The target was a peptidase A2 domain-containing protein from Mesorhizobium.

Target sequence: MSIWDIHYAALYASPIAVDAVLTIDGTDGMVIDTGADGGPLRVIDKTVGIVTGGGGRFQSEVATLKPAAAVRACDLAAVEPEKFQGAHIVFSGKEWLVDTHGFLPSPTGEAGGEILLYLTER

Starting nanobody, numbered sequentially rather than by an antibody scheme: EVQLVESGGRLVRTGGSLRLSCAASGSISNIYIMGWFRQAPGKEREVVALIGIGNGKPWHADFVKGRFTISRDNAKNTVYLQMNSLKPEDTAVYYCAALDFFTTESYWGQGTQVTVSS

Structure prediction before any mutation:
């Protein structure tokens, strides 16, 4: 277990993340509502604008965002990456369509990293 | 790139107090959450407290409510953890973490050791 596996486990267990359900449409109809640890699937919600900073050197600018959700790669290890496009994901009471994805390797390359799911409205 | 430097960890007696500091530097303009996590030997790392950098809104884990207080000083790009009424079970390495809103990248300090003795 790398230090980045420890960092990600702590981060996604914290209130920074929320519960999610990912549904892969098609003949299989696969539903992923559980992470690798057996608890709920957890994502970091990147769909809302925020004000960063508030004074000092932190910047206080309203961010323009492509809607996204971040998830640990290990939690989606059972899903072939090409199946993310066209999937549906629900979190925080809203349903999104997965458009594309990106892979976010750990800074040291030792952990499985994260997947960034880019989202569009249904 | 973001660097986080924790300081303030030391040995204290049960019932004592400490203030931890975490200074952020580098490309910090999009950091929107900072916080403290801790890891005791043989235990999983756990969230202690979080703070929204833009709004100053704190959150504290139930096991530290009433004893620990997170705060920020945006002029110094620094986040603090005031730790009061310390117990032996608070013994851990305390890590500062920061989250970038755009990239989702998380940044972590090297940790500062807090030891609470009888």
């Amino acid at each position: 277990m790398s230090i980045w596996d420890i960092h990600y486990a702590a981060l996604y267990a914290s209130p920074i993340a929320v519960d999610a359900v990912l549904t892969i449409d098609g003949t299989d109809g696969m539903v992923i509502d559980t992470g690798a640890d057996g608890g709920p699937l957890r994502v970091i919600d990147k769909t809302v604008g925020i004000v960063t900073g508030g004074g000092g050197r932190f910047q206080s600018e309203v961010a323009t965002l492509k809607p996204a959700a971040a998830v640990r790669a290990c939690d989606l290890a059972a899903v072939e990456p090409e199946k993310f496009q066209g999937a549906h994901i629900v979190f925080s009471g809203k349903e999104w369509l997965v458009d594309t994805h990106g892979f976010l390797p750990s800074p040291t390359g030792e952990a499985g990293g994260e997947i960034l799911l880019y989202l569009t409205e249904r | 790139e973001v660097q986080l430097v924790e300081s303030g960890g030391r040995l204290v007696r049960t019932g004592g107090s400490l203030r931890l500091s975490c200074a952020a530097s580098g490309s910090i303009s999009n950091i929107y959450i900072m916080g403290w996590f801790r890891q005791a030997p043989g235990k999983e790392r756990e969230v202690v407290a979080l703070i929204g950098i833009g709004n100053g809104k704190p959150w504290h884990a139930d096991f530290v409510k009433g004893r620990f207080t997170i705060s920020r000083d945006n002029a110094k790009n620094t986040v603090y953890l005031q730790m009061n009424s310390l117990k032996p079970e608070d013994t851990a390495v305390y890590y500062c973490a920061a989250l970038d809103f755009f990239t989702t990248e998380s940044y972590w300090g090297q940790g500062t050791q807090v030891t609470v003795s009888s």

All structures and outcomes below were computed rather than measured, and real binding may differ.

## Mutant 1: S29F, L50F, L99I

Binder S29 in CDR1 grazed target Q59, L50 in CDR2 rested on target P15 and I16, and L99 in CDR3 met target L11. Carrying S29F, L50F and L99I, the binder was predicted to interact far more weakly than the starting design, which was kept. No reliable pose emerged. The added rings may have crowded the interface, but no swap could be singled out.

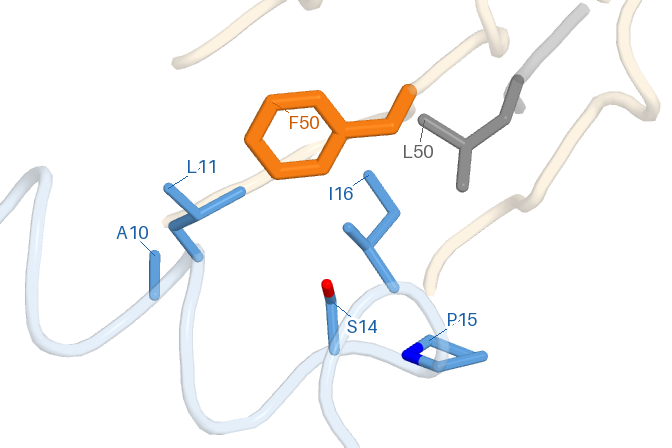
L50F is shown with the old side chain in gray, the new one in orange, and target residues including S14, P15 and I16 in blue. Only one of the repeated predictions is pictured each time, with dashes for its possible hydrogen bonds; the discussion ignores those that don't recur across predictions.

## Mutant 2: F101W, T104S

In CDR3, binder F101 lay against target I50, A63 and L65 and made a backbone hydrogen bond to target K46, while T104 touched target A70. The F101W/T104S variant performed about on par with the starting design in prediction and was not carried forward. W101 kept the bond and leaned on target K46 and I50, S104 made only glancing contacts, and binder D100 lost its backbone bond to K46. The loop apparently accommodated a larger ring, though the swaps may have offset each other.

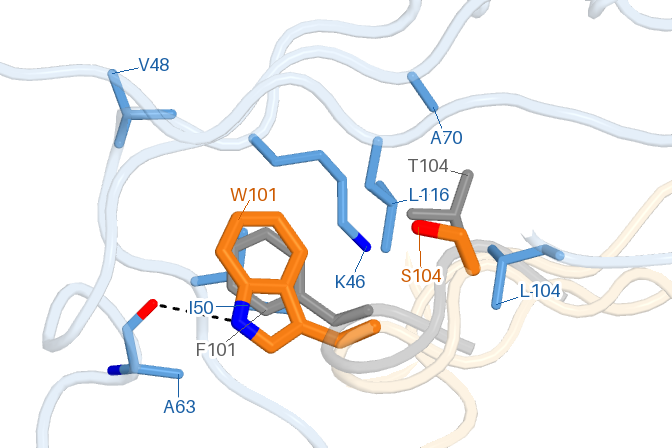
F101W and T104S are shown with target K46, I50, A63 and A70.

## Mutant 3: L50D, W59V

Binder L50 and W59, both in CDR2, shared target P15, and L50 also reached target I16. The sequence containing L50D and W59V was predicted to bind far more loosely than the starting design. It could not be placed with confidence. A carboxylate and a small valine probably made a poor cover for this nonpolar patch.

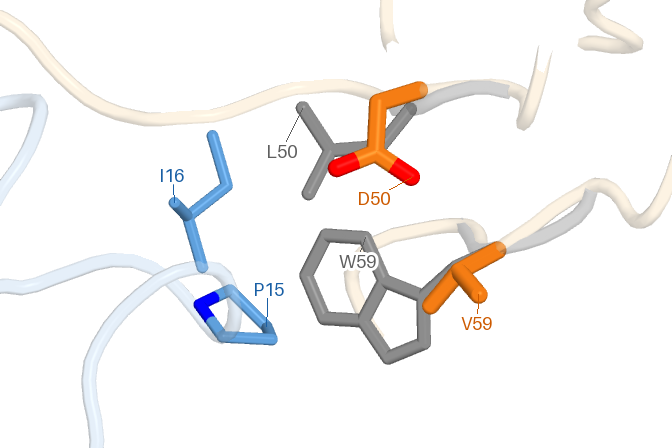
L50D and W59V are overlaid on the earlier pose beside target P15 and I16.

## Mutant 4: G54F, S106V

Binder G54 in CDR2 skimmed target V51, T52 and G53, and S106 in CDR3 skimmed the helical target residues W4, Y8 and L11. Applying G54F and S106V yielded a much looser predicted binder than the starting design. Its position was uncertain, perhaps because one or both sites lacked room for added bulk.

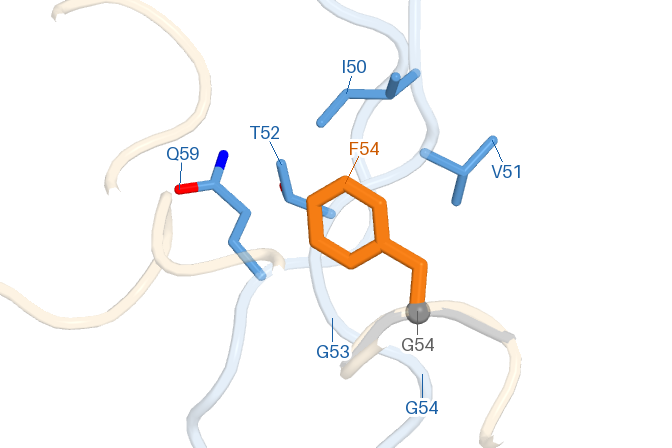
G54F is overlaid on the earlier pose near target V51, T52 and G53.

## Mutant 5: F101L, F102R

Binder F101 and F102 both contacted target L65, with F101 extending to target I50 and A63. With F101L and F102R, the modelled interaction was far weaker than that of the starting design. No dependable pose was found. Losing both rings while adding positive charge near target K46 was one possible cause.

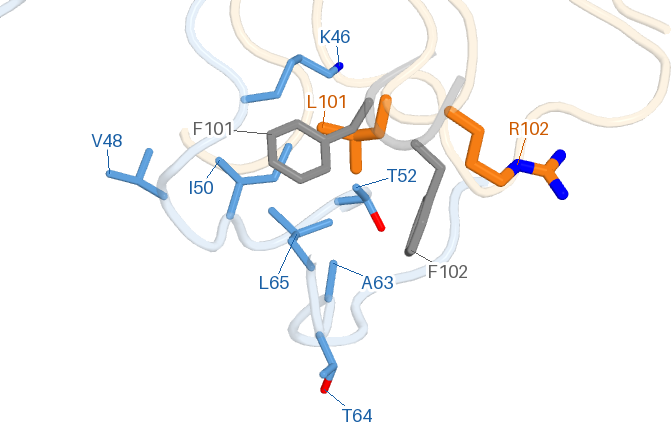
F101L and F102R are overlaid on the earlier pose with target K46, I50 and L65.

## Mutant 6: L50R, L99K, F101Y

Binder L50 covered target P15 and I16, L99 touched target L11, and F101 sat against target I50, A63 and L65. The L50R/L99K/F101Y variant was computed to perform far worse than the starting design. Its contacts were unresolved, but putting two charged side chains against nonpolar surfaces was likely costly.

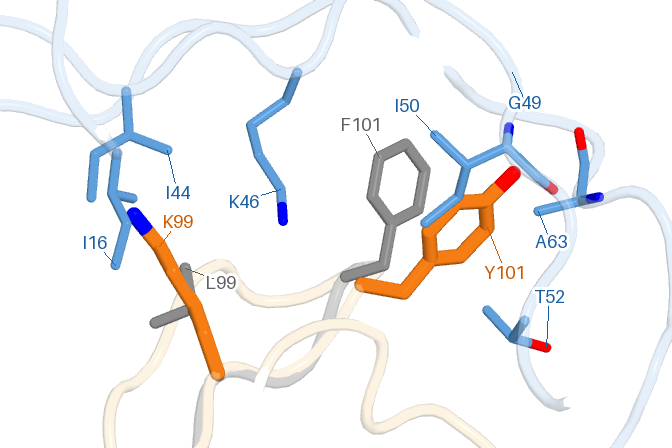
F101Y and L99K are overlaid on the earlier pose with target I16, I44, K46 and I50.

## Mutant 7: L50N, L99V, T104Y

Binder L50 met target P15 and I16, while L99 and T104 met target L11 and A70, respectively. The sequence containing L50N, L99V and T104Y was expected to bind much more loosely than the starting design. It had no convincing placement. Reduced nonpolar contact at 50 and 99, or crowding by tyrosine, could have contributed.

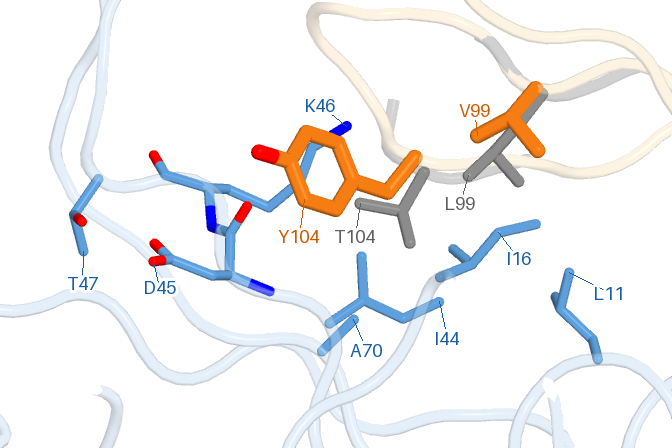
T104Y and L99V are overlaid on the earlier pose with target L11, I44, K46 and A70.

## Mutant 8: F102E, S106W

Binder F102 rested on target L65, and S106 lay at the edge of target W4, Y8 and L11. F102E and S106W together gave a far looser predicted binder than the starting design. The pose was unreliable. Tryptophan may have been too large beside the target helix, although its effect could not be separated from that of the glutamate.

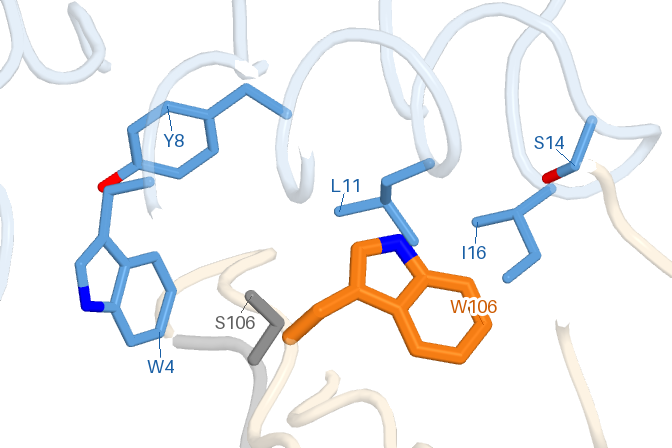
S106W is overlaid on the earlier pose beside target W4, Y8 and L11.

## Mutant 9: L50W, F102G

Binder L50 contacted target P15 and I16, and F102 contacted target L65. Carrying L50W and F102G, the binder formed a much weaker predicted interaction than the starting design. No clear binding mode appeared. Tryptophan may have overfilled the leucine site, while glycine removed a side chain and may have loosened CDR3.

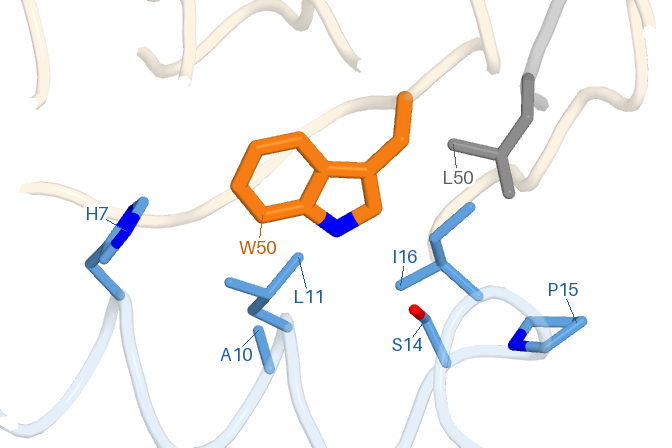
L50W is shown with target A10, L11, S14, P15 and I16.

## Mutant 10: L50I, G54E

Within CDR2, binder L50 lay on target P15 and I16, and G54 brushed target V51 through G53. The L50I/G54E variant fared far worse in prediction than the starting design. It gave no trustworthy pose. Since isoleucine preserved size and nonpolar character, the likely cause was its different branching, the replacement of a flexible glycine, or both.

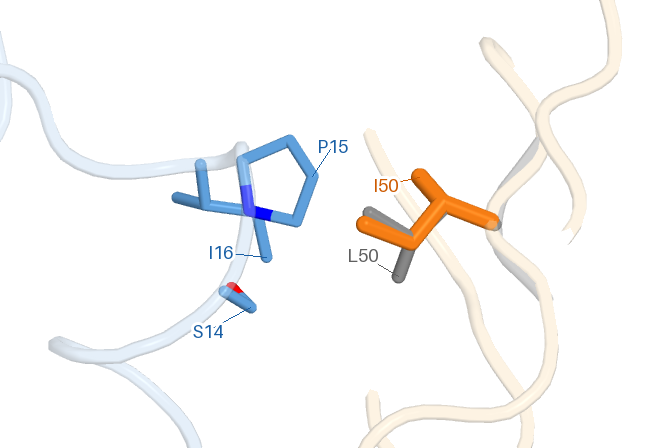
L50I is overlaid on the earlier pose with target S14, P15 and I16.

## Mutant 11: I28L, G54A, F101T

Binder I28 in CDR1 touched target F58, G54 grazed target V51 through G53, and F101 covered target I50, A63 and L65. The sequence with I28L, G54A and F101T was modelled as binding far more loosely than the starting design. Its placement was doubtful. Threonine offered less nonpolar surface, and position 54 may have needed glycine, but neither idea was tested alone.

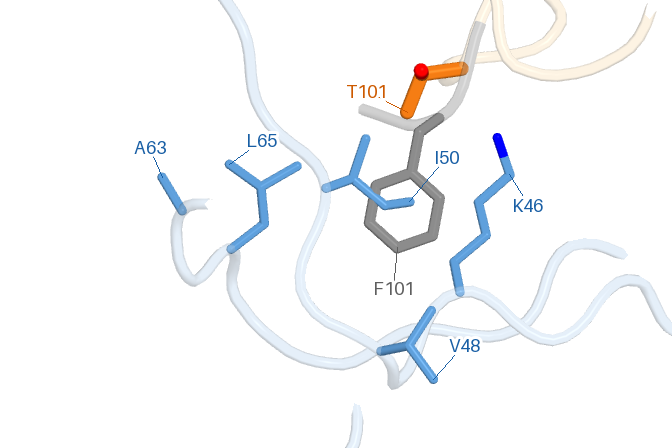
F101T is shown with target K46, I50, A63 and L65.

## Mutant 12: W59Y, T104L

Binder W59 rested on target P15, and T104 on target A70. W59Y and T104L yielded a tighter predicted binder than the starting design, and this mutant became the best design so far.

Y59 retained the P15 contact, while binder L104 spanned K46, A70 and L116 on the target's strands. Binder E105 gained contact with the target's own L104, and the backbone bonding to target K46 passed from binder D100 and F101 to F102. Leucine, longer and less polar than threonine, plausibly covered the strand surface better, although the swaps were not separated.

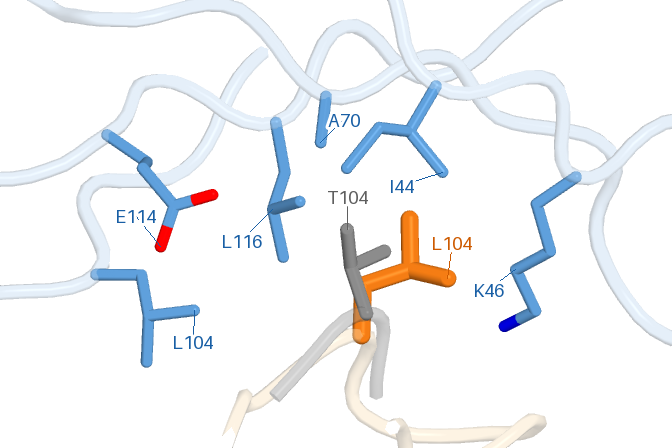
T104L is shown with target I44, K46, A70 and L116.

## Mutant 13: Y59W, F101L, F102D

Binder Y59 touched target P15, F101 touched target I50, and the F102 backbone bonded to target K46. With Y59W, F101L and F102D, the predicted interaction was stronger than that of the best design so far. All three swaps were carried forward, along with T104L.

The pose shifted. Binder L101 met target V62, D102 kept the backbone bond, and Y32 left target I50. The restored W59 contacted target P15, R57 and F58, and binder I33 and L50 also closed around F58. This nonpolar cluster and a negative charge near K46 may both have helped. F101L had fared poorly alongside F102R in mutant 5, which suggested that its value depended on the surrounding sequence.

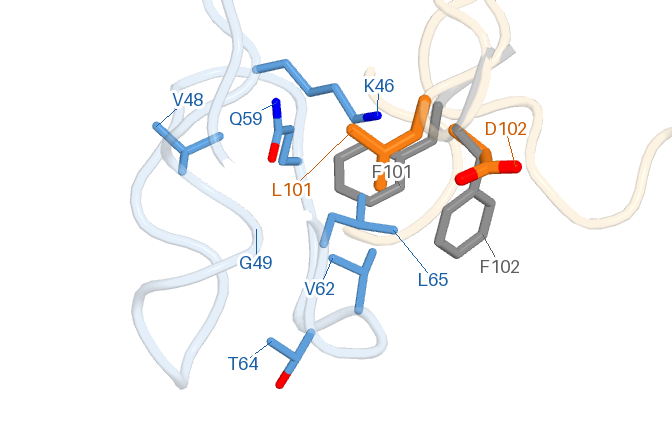
F101L and F102D are shown with target K46, V62 and L65.

## Mutant 14: K57S, L104E

Binder K57 in CDR2 lightly touched target R57 and F58, while binder L104 lay across target K46, A70 and L116. The K57S/L104E variant was predicted to perform far worse than the best design so far. No secure pose resulted. Despite the nearby lysine, glutamate probably suited this largely nonpolar site poorly.

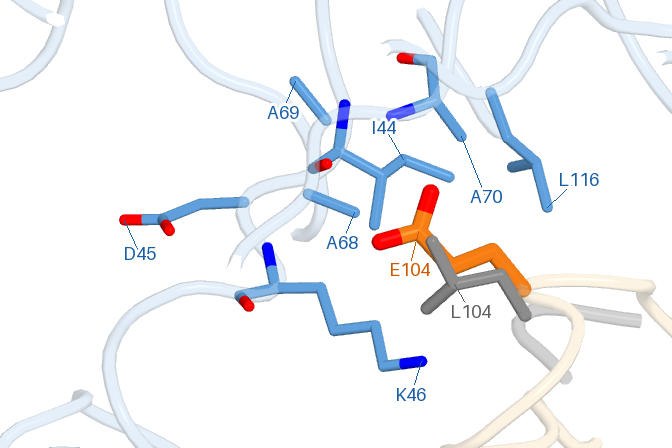
L104E is overlaid on the earlier pose with target K46, A70 and L116.

## Mutant 15: I33V, N55H, L104I

Binder I33 in CDR1 bridged target I16 and F58, N55 in CDR2 grazed target R57 and Q59, and binder L104 covered target K46, A70 and L116. The sequence containing I33V, N55H and L104I was computed to bind far more loosely than the best design so far.

V33 kept I16 but lost F58, H55 only brushed target G53, and binder L101 lost target V62. I104 retained the leucine's partners and added target I44, so the losses elsewhere offered the likelier explanation.

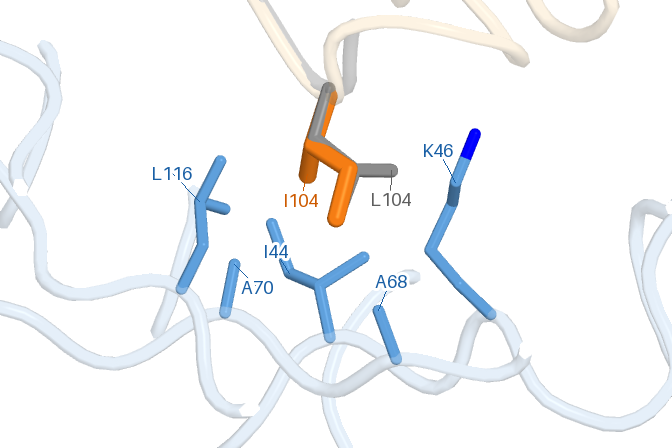
L104I is shown with target I44, K46, A70 and L116.

## Mutant 16: L101I, E105V, S106G

In CDR3, binder L101 met target V62, E105 met target L104, and S106 skimmed target W4, Y8 and L11. Applying L101I, E105V and S106G produced a much looser predicted binder than the best design so far.

In a shifted pose, I101 contacted target I50, T52 and L65, and V105 contacted target W4, Y8 and P107. Their backbones bonded to target K46 and E114, respectively, while G106 had no stable partner. Binder I33, L50 and W59 all lost target F58, which may have outweighed the gains.

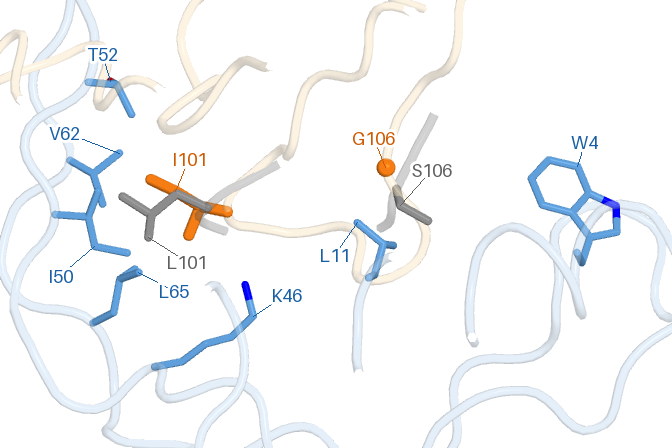
L101I and S106G are shown with target W4, L11, K46, I50 and L65.

## Mutant 17: L101G, E105D

Binder L101 rested against target V62, and E105 against target L104. Carrying L101G and E105D, the binder was expected to interact far more weakly than the best design so far. It could not be positioned reliably. Removing one side chain and shortening the other may have deprived CDR3 of support.

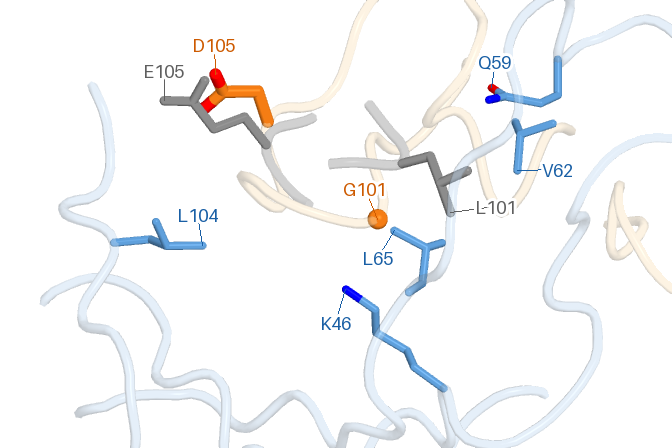
L101G and E105D are shown with target K46, V62 and L104.

## Mutant 18: Y32M, L104E, E105D

Binder Y32 in CDR1 made slight contact with target I44 and F58. Binder L104 covered target K46, A70 and L116, and E105 touched target L104. The Y32M/L104E/E105D variant performed far worse in prediction than the best design so far. Its pose was undetermined, consistent again with a cost for charge at binder position 104, although E105D had also appeared in a poor mutant.

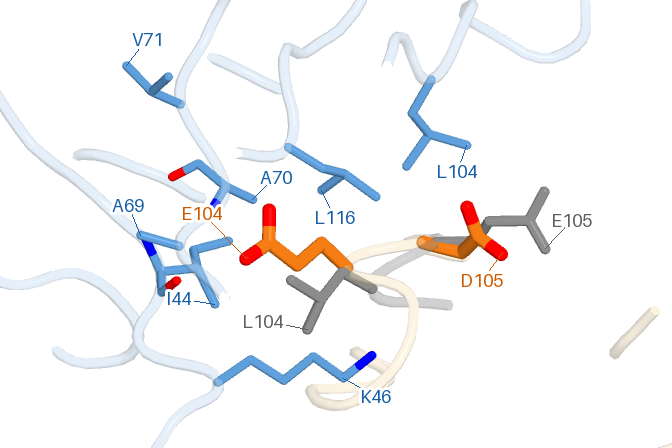
L104E and E105D are overlaid on the earlier pose with target K46, A70, L104 and L116.

## Mutant 19: L50K, T103V, L104H

Binder L50 contacted target P15, I16 and F58, T103 in CDR3 grazed target L104 and L116, and binder L104 lay on target K46, A70 and L116. The sequence containing L50K, T103V and L104H was predicted to bind much more loosely than the best design so far. No credible pose emerged, probably because polar side chains replaced leucines at two separate nonpolar patches.

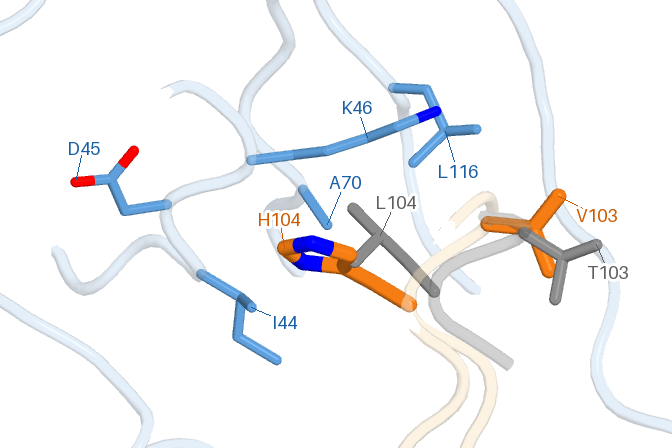
L104H and T103V are overlaid on the earlier pose with target K46, A70 and L116.

## Final design and target preferences

Mutant 13 was the best design overall. It differed from the start by F101L, F102D and T104L and was predicted to bind far better, with moderate confidence in the modelled interface.

Final sequence: EVQLVESGGRLVRTGGSLRLSCAASGSISNIYIMGWFRQAPGKEREVVALIGIGNGKPWHADFVKGRFTISRDNAKNTVYLQMNSLKPEDTAVYYCAALDLDTLESYWGQGTQVTVSS

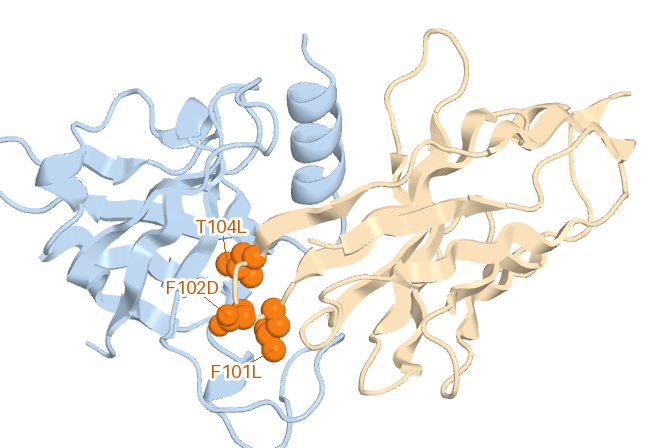
The final complex is shown with the target in pale blue, the binder in pale orange, and the side chains from F101L, F102D and T104L as orange spheres.

The predictions favored nonpolar coverage of two target regions. Binder I33, L50 and W59 supplied aliphatic and aromatic side chains around target P15, I16 and F58. In CDR3, leucines at 99, 101 and 104 met target I44, V62 and the K46/A70/L116 surface, respectively. Aspartate suited binder position 102, whose backbone bonded to target K46, and binder E105 lay against target L104. Binder framework residues F37, R45, V47 and W108 covered the target stretch from W4 to S14, with R45 hydrogen-bonded to H7, but were never varied.

The predictions disfavored mutants that replaced binder L50, G54, L99 or S106, put glutamate, histidine or tyrosine at 104, reduced 101 to threonine or glycine, or gave up contact with target F58. Even conservative swaps appeared in much poorer mutants, so shape probably mattered alongside nonpolar character. Because every mutant combined swaps, these preferences remained inferences about individual positions.